Substitutions in a minibinder against sporulation protein YabP

The target is sporulation protein YabP, with the sequence: MNDETVRAHQEISLVDRAFLSIGGVEDVLSFDDTSIILQSCFGSIAVDGAELRIKSLSVETGELVIEGKIGGVLFFEPTEQKKKRFFGRK

The starting minibinder is: EKNKAVLKDENGEALAEIIVRMENGKFVINFDNVYKFVKKYKSDEEEFDKVVNEIISMFSKFLEKRGKIKGKRRKKTIRILKLIIKNIFKQAQ

Co-folded model of the target and the binder:
Amino acid sequence: MNDETVRAHQEISLVDRAFLSIGGVEDVLSFDDTSIILQSCFGSIAVDGAELRIKSLSVETGELVIEGKIGGVLFFEPTEQKKKRFFGRK
Amino acid sequence: EKNKAVLKDENGEALAEIIVRMENGKFVINFDNVYKFVKKYKSDEEEFDKVVNEIISMFSKFLEKRGKIKGKRRKKTIRILKLIIKNIFKQAQ
Repeated sequence: MNDETVRAHQEISLVDRAFLSIGGVEDVLSFDDTSIILQSCFGSIAVDGAELRIKSLSVETGELVIEGKIGGVLFFEPTEQKKKRFFGRK
Repeated sequence: EKNKAVLKDENGEALAEIIVRMENGKFVINFDNVYKFVKKYKSDEEEFDKVVNEIISMFSKFLEKRGKIKGKRRKKTIRILKLIIKNIFKQAQ
């Protein structure tokens, strides 16, 4: 019997630019109605939009479902760098 | 079986209702009712922090009692829950 430890696995799906599912989430770094910054084992993820809400969390897989008006999803490398800038400005 | 948990404050008032269910073998926490509740809830900063901490404590016990979450994963889940709930409350202010 193979003892396979399911490590962080990441599938991302976006439906109608309104429903965003992100797997493998290890932490939520910040969250408001226009910006959500996530940490995963595959790097940080920045979600930009309007009326953003976190609808649900799957405990076993770290799947996070985000609802709202999704404007962008940006991926960053999983590096030693602890700070990320989504747009780098205001 | 039961797939719902209602969290109440020390006065017995409902703070949040969480629907927890198994979907494809996954233990899923739904936050829709937290959003609905916090629109009606007003507090000063001290009361706000106290309420959030109580919700987190009750969620931690609820997750532990359900038995599917262990060790490091439990700790991580609790941290994520705390941030999500705190920000939902802040958005309602």

All structures and changes in binding described here are computer predictions, not laboratory measurements.

The first mutant is D32A+R73N+N87S. In the starting binder, Asp32 forms a salt bridge with target Lys55, Arg73 lies against target Glu60 and hydrogen-bonds to its backbone, and Asn87 touches target Phe31. The mutant scores far below the starting design. It cannot be placed reliably on the target, so the lost charge pair is only one possible cause.

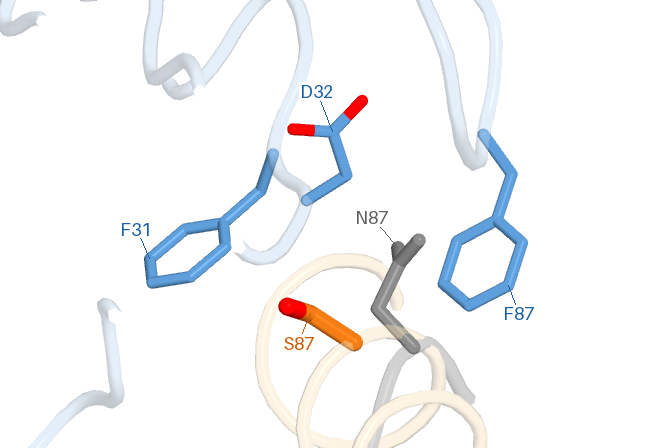
N87S near target Phe31 and Asp32, with the old side chain in gray, the new one in orange and target residues in blue. These views use one predicted model apiece and draw its polar contacts as dashes; some don't hold up in repeat predictions, and the text doesn't count them.

R73H+I84K+Q91E replaces binder Arg73 again, along with Ile84, which rests on target Ile54, and Gln91, which meets target Asp32. Binding is predicted to weaken greatly, and no dependable arrangement emerges. A lysine at a hydrophobic contact and a glutamate beside an aspartate are both plausible liabilities.

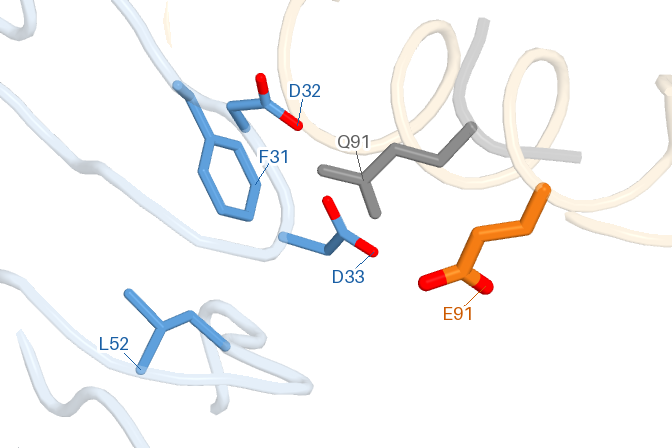
Q91E with target Phe31, Asp32, Asp33 and Leu52.

In S43K+R73Q+N87Q, binder Ser43 has no lasting target contact, while Arg73 and Asn87 touch target Glu60 and Phe31, respectively. The mutant scores about level with the starting design, which remains the running best. Binder Gln73 hydrogen-bonds to the backbone of target Val59 and Gln87 still meets target Phe31, so glutamine seems an adequate stand-in at both sites.

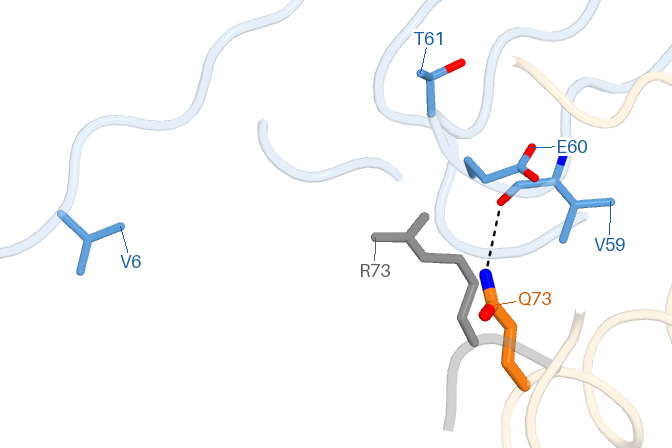
R73Q with target Val59, Glu60 and Thr61.

R79E reverses the charge of binder Arg79, the salt-bridge partner of target Asp27. Predicted binding is essentially unchanged. The glutamate makes no persistent contact, but binder Lys76 leaves target Glu26 to pair with target Asp27, which probably compensates.

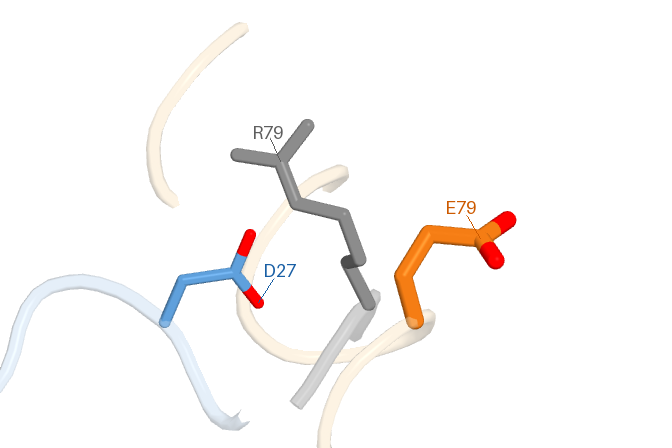
R79E with target Asp27.

F27Y+K76R+I84V alters binder Phe27, which lies against target Val59 and makes backbone hydrogen bonds to target Val59 and Glu60. It also changes binder Lys76 and Ile84, which touch target Glu26 and Ile54. The modelled interaction gets stronger, and this becomes the running best. Those contacts all survive, while binder Tyr27 adds packing against target Glu60 and Arg76 hydrogen-bonds to the backbone of target Val59. Binder Arg79 also engages target Glu26 and Asp27 more fully. A firmer hold on the target's Val59–Glu60 loop may explain the gain, though no substitution is isolated.

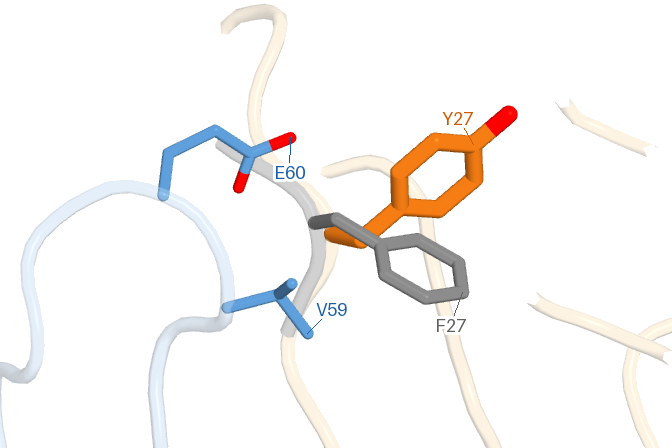
F27Y with target Val59 and Glu60.

K26Q+F31Y+R76Y replaces the binder's new Arg76, its Lys26 beside target Glu60 and Thr61, and its Phe31, which covers target Ile54 through Ser56. This mutant scores below the running best. Binder Gln26 hydrogen-bonds to target Ser58 and Thr61, and Tyr31 keeps the old contacts while adding target Leu57. Binder Tyr76 stays on target Glu26 but loses the bond to the backbone of target Val59, a possible source of the decline.

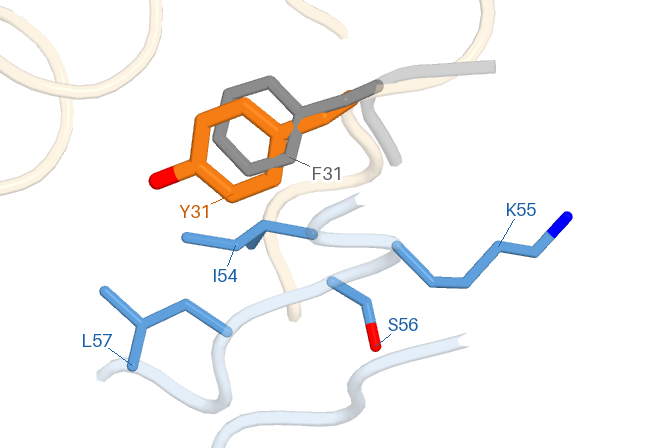
F31Y with target Ile54, Lys55, Ser56 and Leu57.

Next comes Y35M+I69L+R79V. Binder Tyr35 leans on target Arg53 and hydrogen-bonds to the backbone of target Ile54, Ile69 touches target Val59, and Arg79 holds target Glu26 and Asp27. The combination is predicted to destabilize the complex severely. Binder Met35 finds no stable partner, and Leu69 and Val79 only graze target Val59 and Asp27. Contact thins at all three sites, so the cost may be shared.

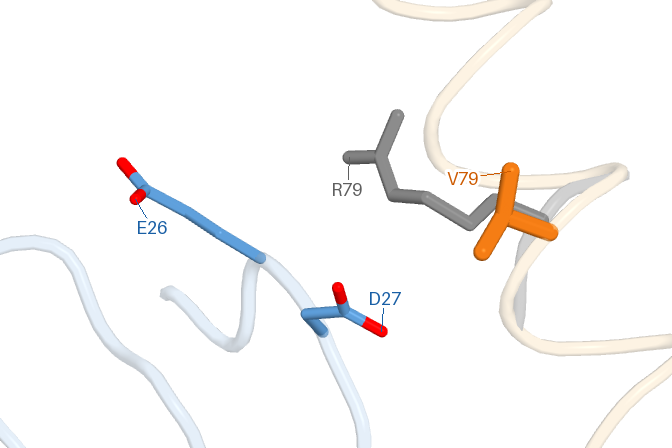
R79V with target Glu26 and Asp27.

F89Y adds a hydroxyl to binder Phe89, a residue of the third helix with no regular target contact. It scores above the running best and is carried forward. The tyrosine does not engage the target either, so the contacts leave this gain unexplained.

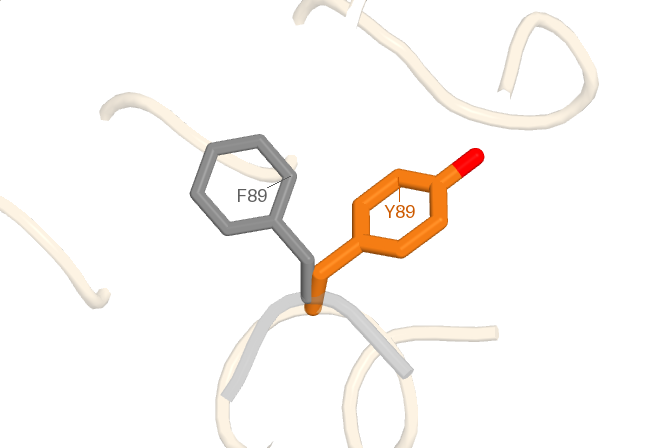
F89Y, with no target residue close enough to be drawn.

I29V+R73Q+N87Q shortens binder Ile29, which pairs backbone to backbone with target Leu57 and touches target Val59, and revisits the glutamine substitutions opposite target Glu60 and Phe31. It is predicted to strengthen binding and becomes the running best. Binder Val29 keeps the backbone pairing but no longer reaches target Val59, and both glutamines preserve their predecessors' contacts. Elsewhere, binder Arg76 gains a hydrogen bond to the backbone of target Glu60, and binder Asp32 and Val84 settle against target Lys55 and Val28. The benefit may come from a closer overall fit, and no single substitution can claim it.

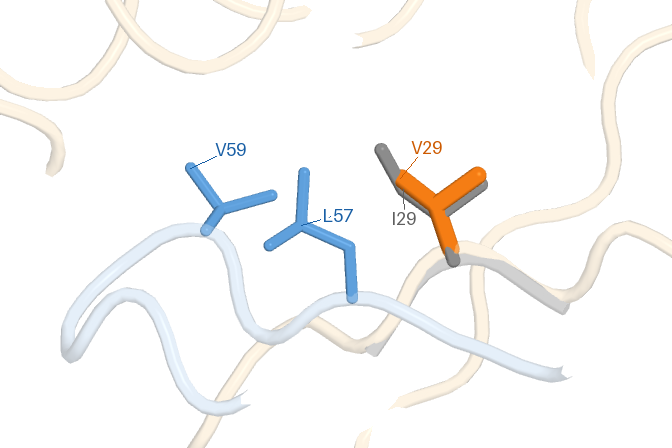
I29V with target Leu57 and Val59.

I80T acts on the binder's third helix, where Ile80 sits against target Asp27, Val28 and Leu57. The modelled interaction gets much weaker. Threonine retains only target Leu57, and binder Arg76 loses its bonds to the backbone of target Val59 and Glu60. A smaller, polar side chain probably fills this largely hydrophobic site poorly and unsettles its neighbors.

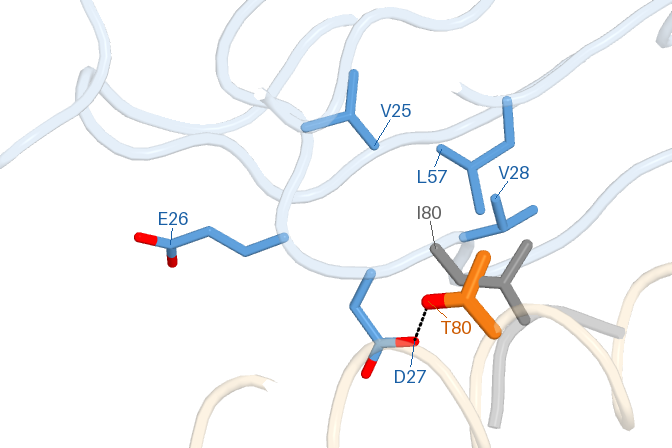
I80T with target Asp27, Val28 and Leu57.

I69A trims binder Ile69, a loop residue now in contact with target Val59 and Glu60. The substitution is predicted to weaken binding. Alanine just brushes target Val59, suggesting that this position needs more hydrophobic bulk to cover the valine.

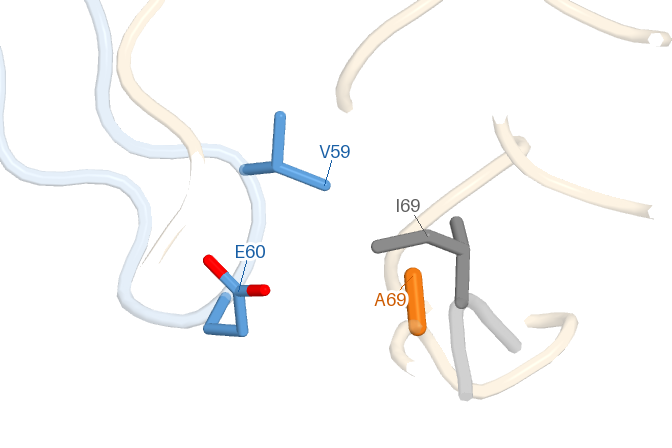
I69A with target Val59 and Glu60.

Y27L+V29I+K68R changes binder Tyr27 and Val29, whose backbones pair with target Val59 and Leu57, and binder Lys68, which forms a salt bridge with target Glu60. The result is on a par with the running best. The backbone bonds and salt bridge persist, while binder Leu27 loses packing against target Glu60 and Ile29 regains target Val59. These strand positions may be tolerant because their hydrogen bonds use the main chain, although opposing effects could also cancel.

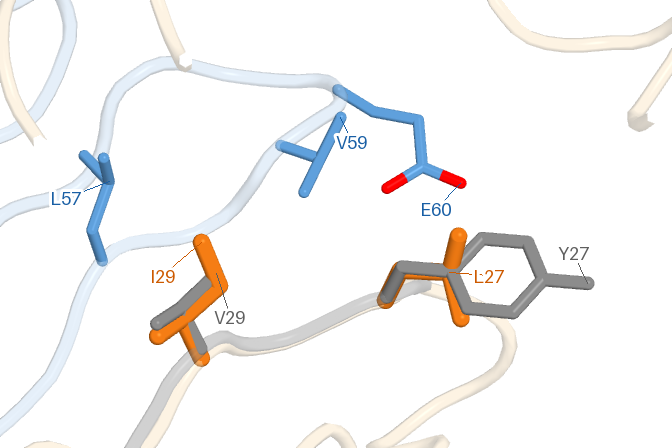
Y27L and V29I with target Leu57, Val59 and Glu60.

In E54N+G71K+T77A, binder Glu54 and Gly71 have no consistent partners on the target, and Thr77 only skims target Leu57 and Val59. The predicted stability of the complex holds steady. Binder Asn54 and Lys71 remain unengaged, while Ala77 fits against target Val59. Binder Asp32 and Val84 give up some packing, so small gains and losses may balance.

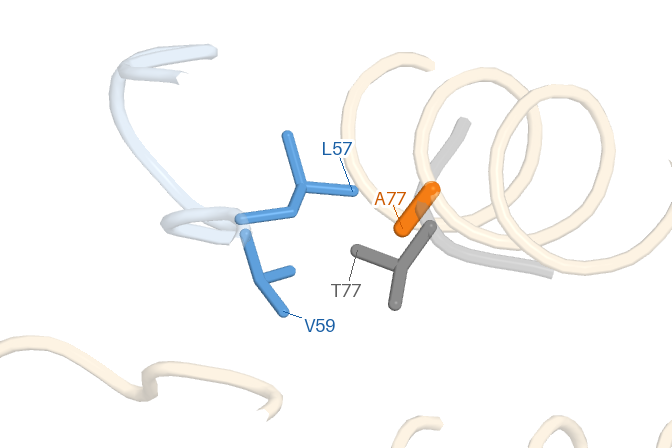
T77A with target Leu57 and Val59.

I19F+N30D+I80T involves binder Ile19, which lacks a sustained target contact, Asn30, at the fringe of target Lys55 and Ser56, and Ile80, against target Asp27, Val28 and Leu57. It scores far below the running best. Contacts at the first two positions are unchanged, but binder Thr80 loses target Asp27, and binder Arg76 and Arg79 lose their hydrogen bonds to the target backbone. Given its effect alone, I80T is the likely cause.

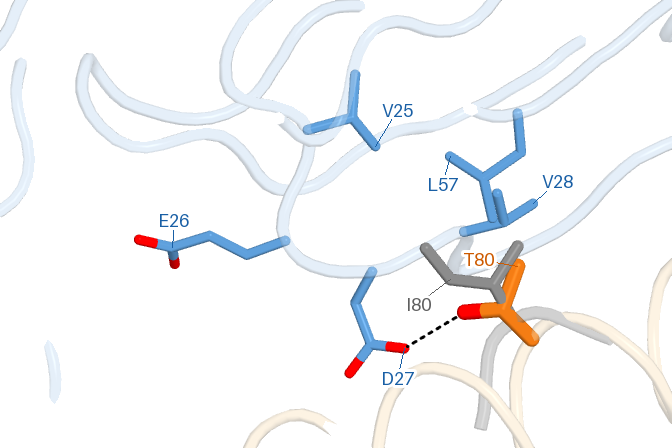
I80T with target Glu26, Asp27, Val28 and Leu57.

K26Y+F31W+I69N replaces binder Lys26 and Ile69, both on the target's Val59–Thr61 loop, and binder Phe31, over target Ile54 through Ser56. Predicted binding weakens sharply, and the binder's placement is too uncertain to read contacts. Tryptophan may be too large for its site, and asparagine may give up the hydrophobic cover that I69A also removes.

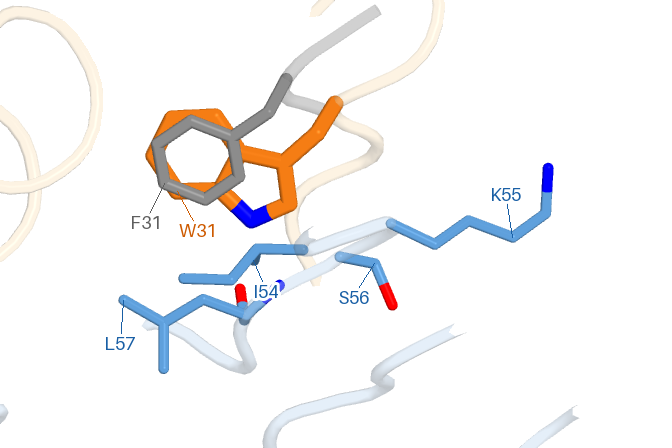
F31W with target Ile54, Lys55, Ser56 and Leu57.

N30D alone puts a negative charge on binder position 30, where asparagine lightly touches target Lys55 and Ser56. The modelled interaction is about as strong as before. Aspartate stays equally peripheral and forms no salt bridge with the target lysine, which may be why its charge brings nothing. This supports I80T as the main problem in I19F+N30D+I80T.

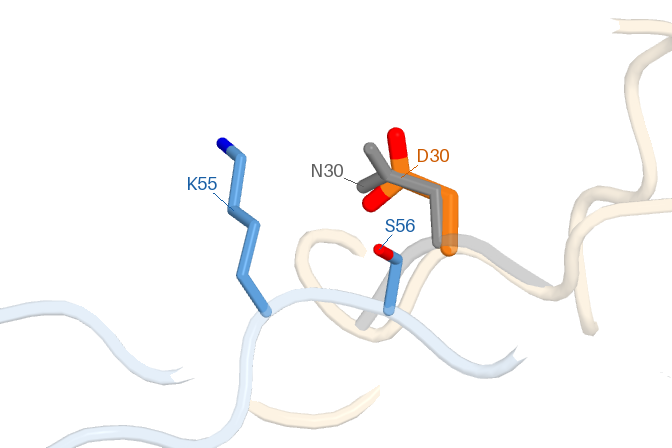
N30D with target Lys55 and Ser56.

I69M+L83Y+V84Q changes three aliphatic binder residues: Ile69 on target Val59 and Glu60, Leu83 on target Val28 and Leu29, and Val84 among target Val28, Phe31 and Ile54. The mutant is predicted to destabilize the complex greatly, leaving no trustworthy bound structure. Tyrosine may crowd its site, and polar glutamine may suit the hydrophobic patch poorly. The latter would agree with the mutant containing I84K, but neither tests that position alone.

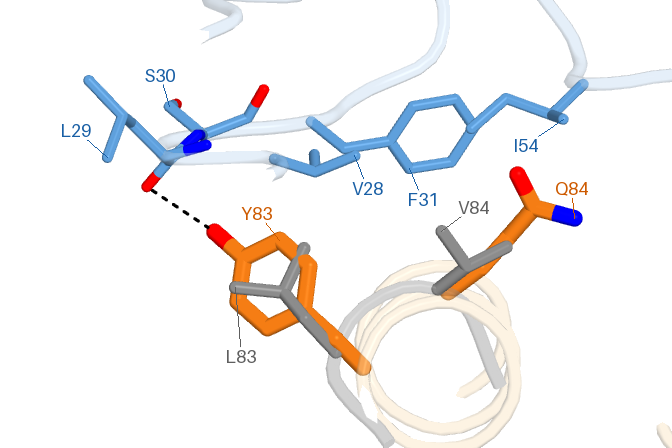
L83Y and V84Q with target Val28, Leu29, Phe31 and Ile54.

In K26N+F31Y+Q91K, the original binder residues are Lys26 beside target Glu60 and Thr61, Phe31 over target Ile54 through Ser56, and Gln91 against target Asp32. The mutant scores about the same as the running best. Binder Asn26 keeps target Glu60, Tyr31 reproduces the phenylalanine's contacts, and Lys91 forms a salt bridge with target Asp33, without evident net benefit. Tyrosine thus appears acceptable at binder position 31, pointing to the other substitutions in K26Q+F31Y+R76Y as the reason for that decline.

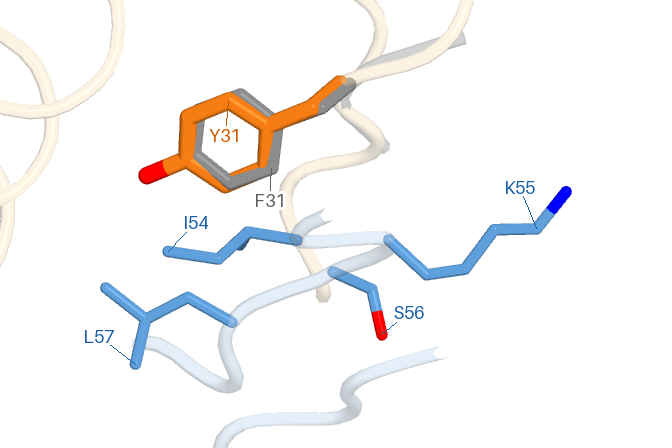
F31Y with target Ile54 through Leu57.

Q73Y+R76L+R79N replaces three binder residues that hydrogen-bond to the target backbone: Gln73 at target Glu60, Arg76 at target Val59 and Glu60, and Arg79 at target Glu26, alongside its salt bridge to target Asp27. The modelled interaction gets weaker. New contacts nevertheless abound. Binder Tyr73 lies along target Val59 through Gly62 and bonds to that backbone, Leu76 meets target Val25 through Asp27 and Leu57, and Asn79 hydrogen-bonds to target Asp27 and Val28. These apparently fail to make up for removing both arginines from an acidic surface.

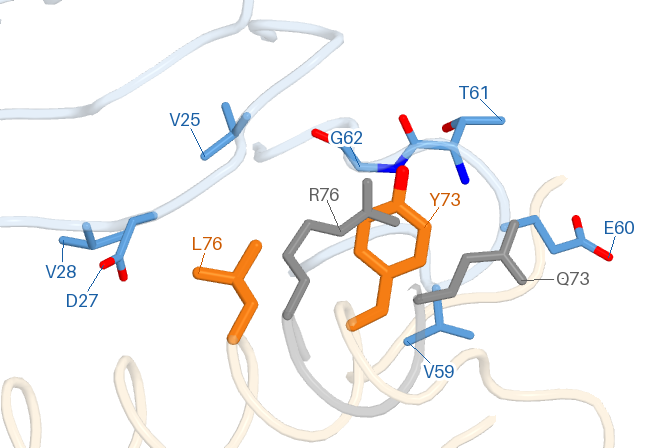
R76L and Q73Y with target Val25, Asp27, Val28 and Val59 through Gly62.

The best design overall carries F27Y+I29V+R73Q+K76R+I84V+N87Q+F89Y and scores far above the start, with a confidently predicted interface. Its sequence is: EKNKAVLKDENGEALAEIIVRMENGKYVVNFDNVYKFVKKYKSDEEEFDKVVNEIISMFSKFLEKRGKIKGKQRKRTIRILKLVIKQIYKQAQ

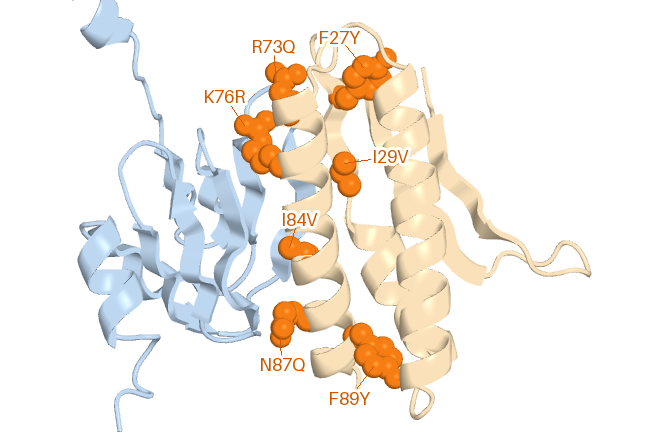
The whole final complex, with the target in pale blue, the binder in pale orange and side chains that differ from the start as orange spheres.

The predictions favor a binder whose backbone at positions 27, 29 and 31 pairs with target Val59, Leu57 and Lys55. The side chains there have some freedom: tyrosine or leucine at 27, valine or isoleucine at 29, and phenylalanine or tyrosine at 31. Binder Asp32 and Tyr35 extend this edge along target Arg53 through Lys55 and seem worth keeping, though neither is tested alone.

Hydrophobic packing has the clearest support. The predictions favor binder Ile80 against target Val28 and Leu57, and binder Ile69 over target Val59, with less direct evidence for aliphatic residues at binder positions 83 and 84. Around this core they favor glutamine at 73 and arginine at 76 to hydrogen-bond to the target loop's backbone, and a positive charge within reach of target Asp27. Binder Tyr89 helps for reasons the contacts do not show.

The changes to avoid in the binder are threonine at 80 and alanine at 69 and, on the evidence of combined substitutions, polar or charged residues at 84, oversized rings at 31 or 83, and the loss of both positive charges at 76 and 79.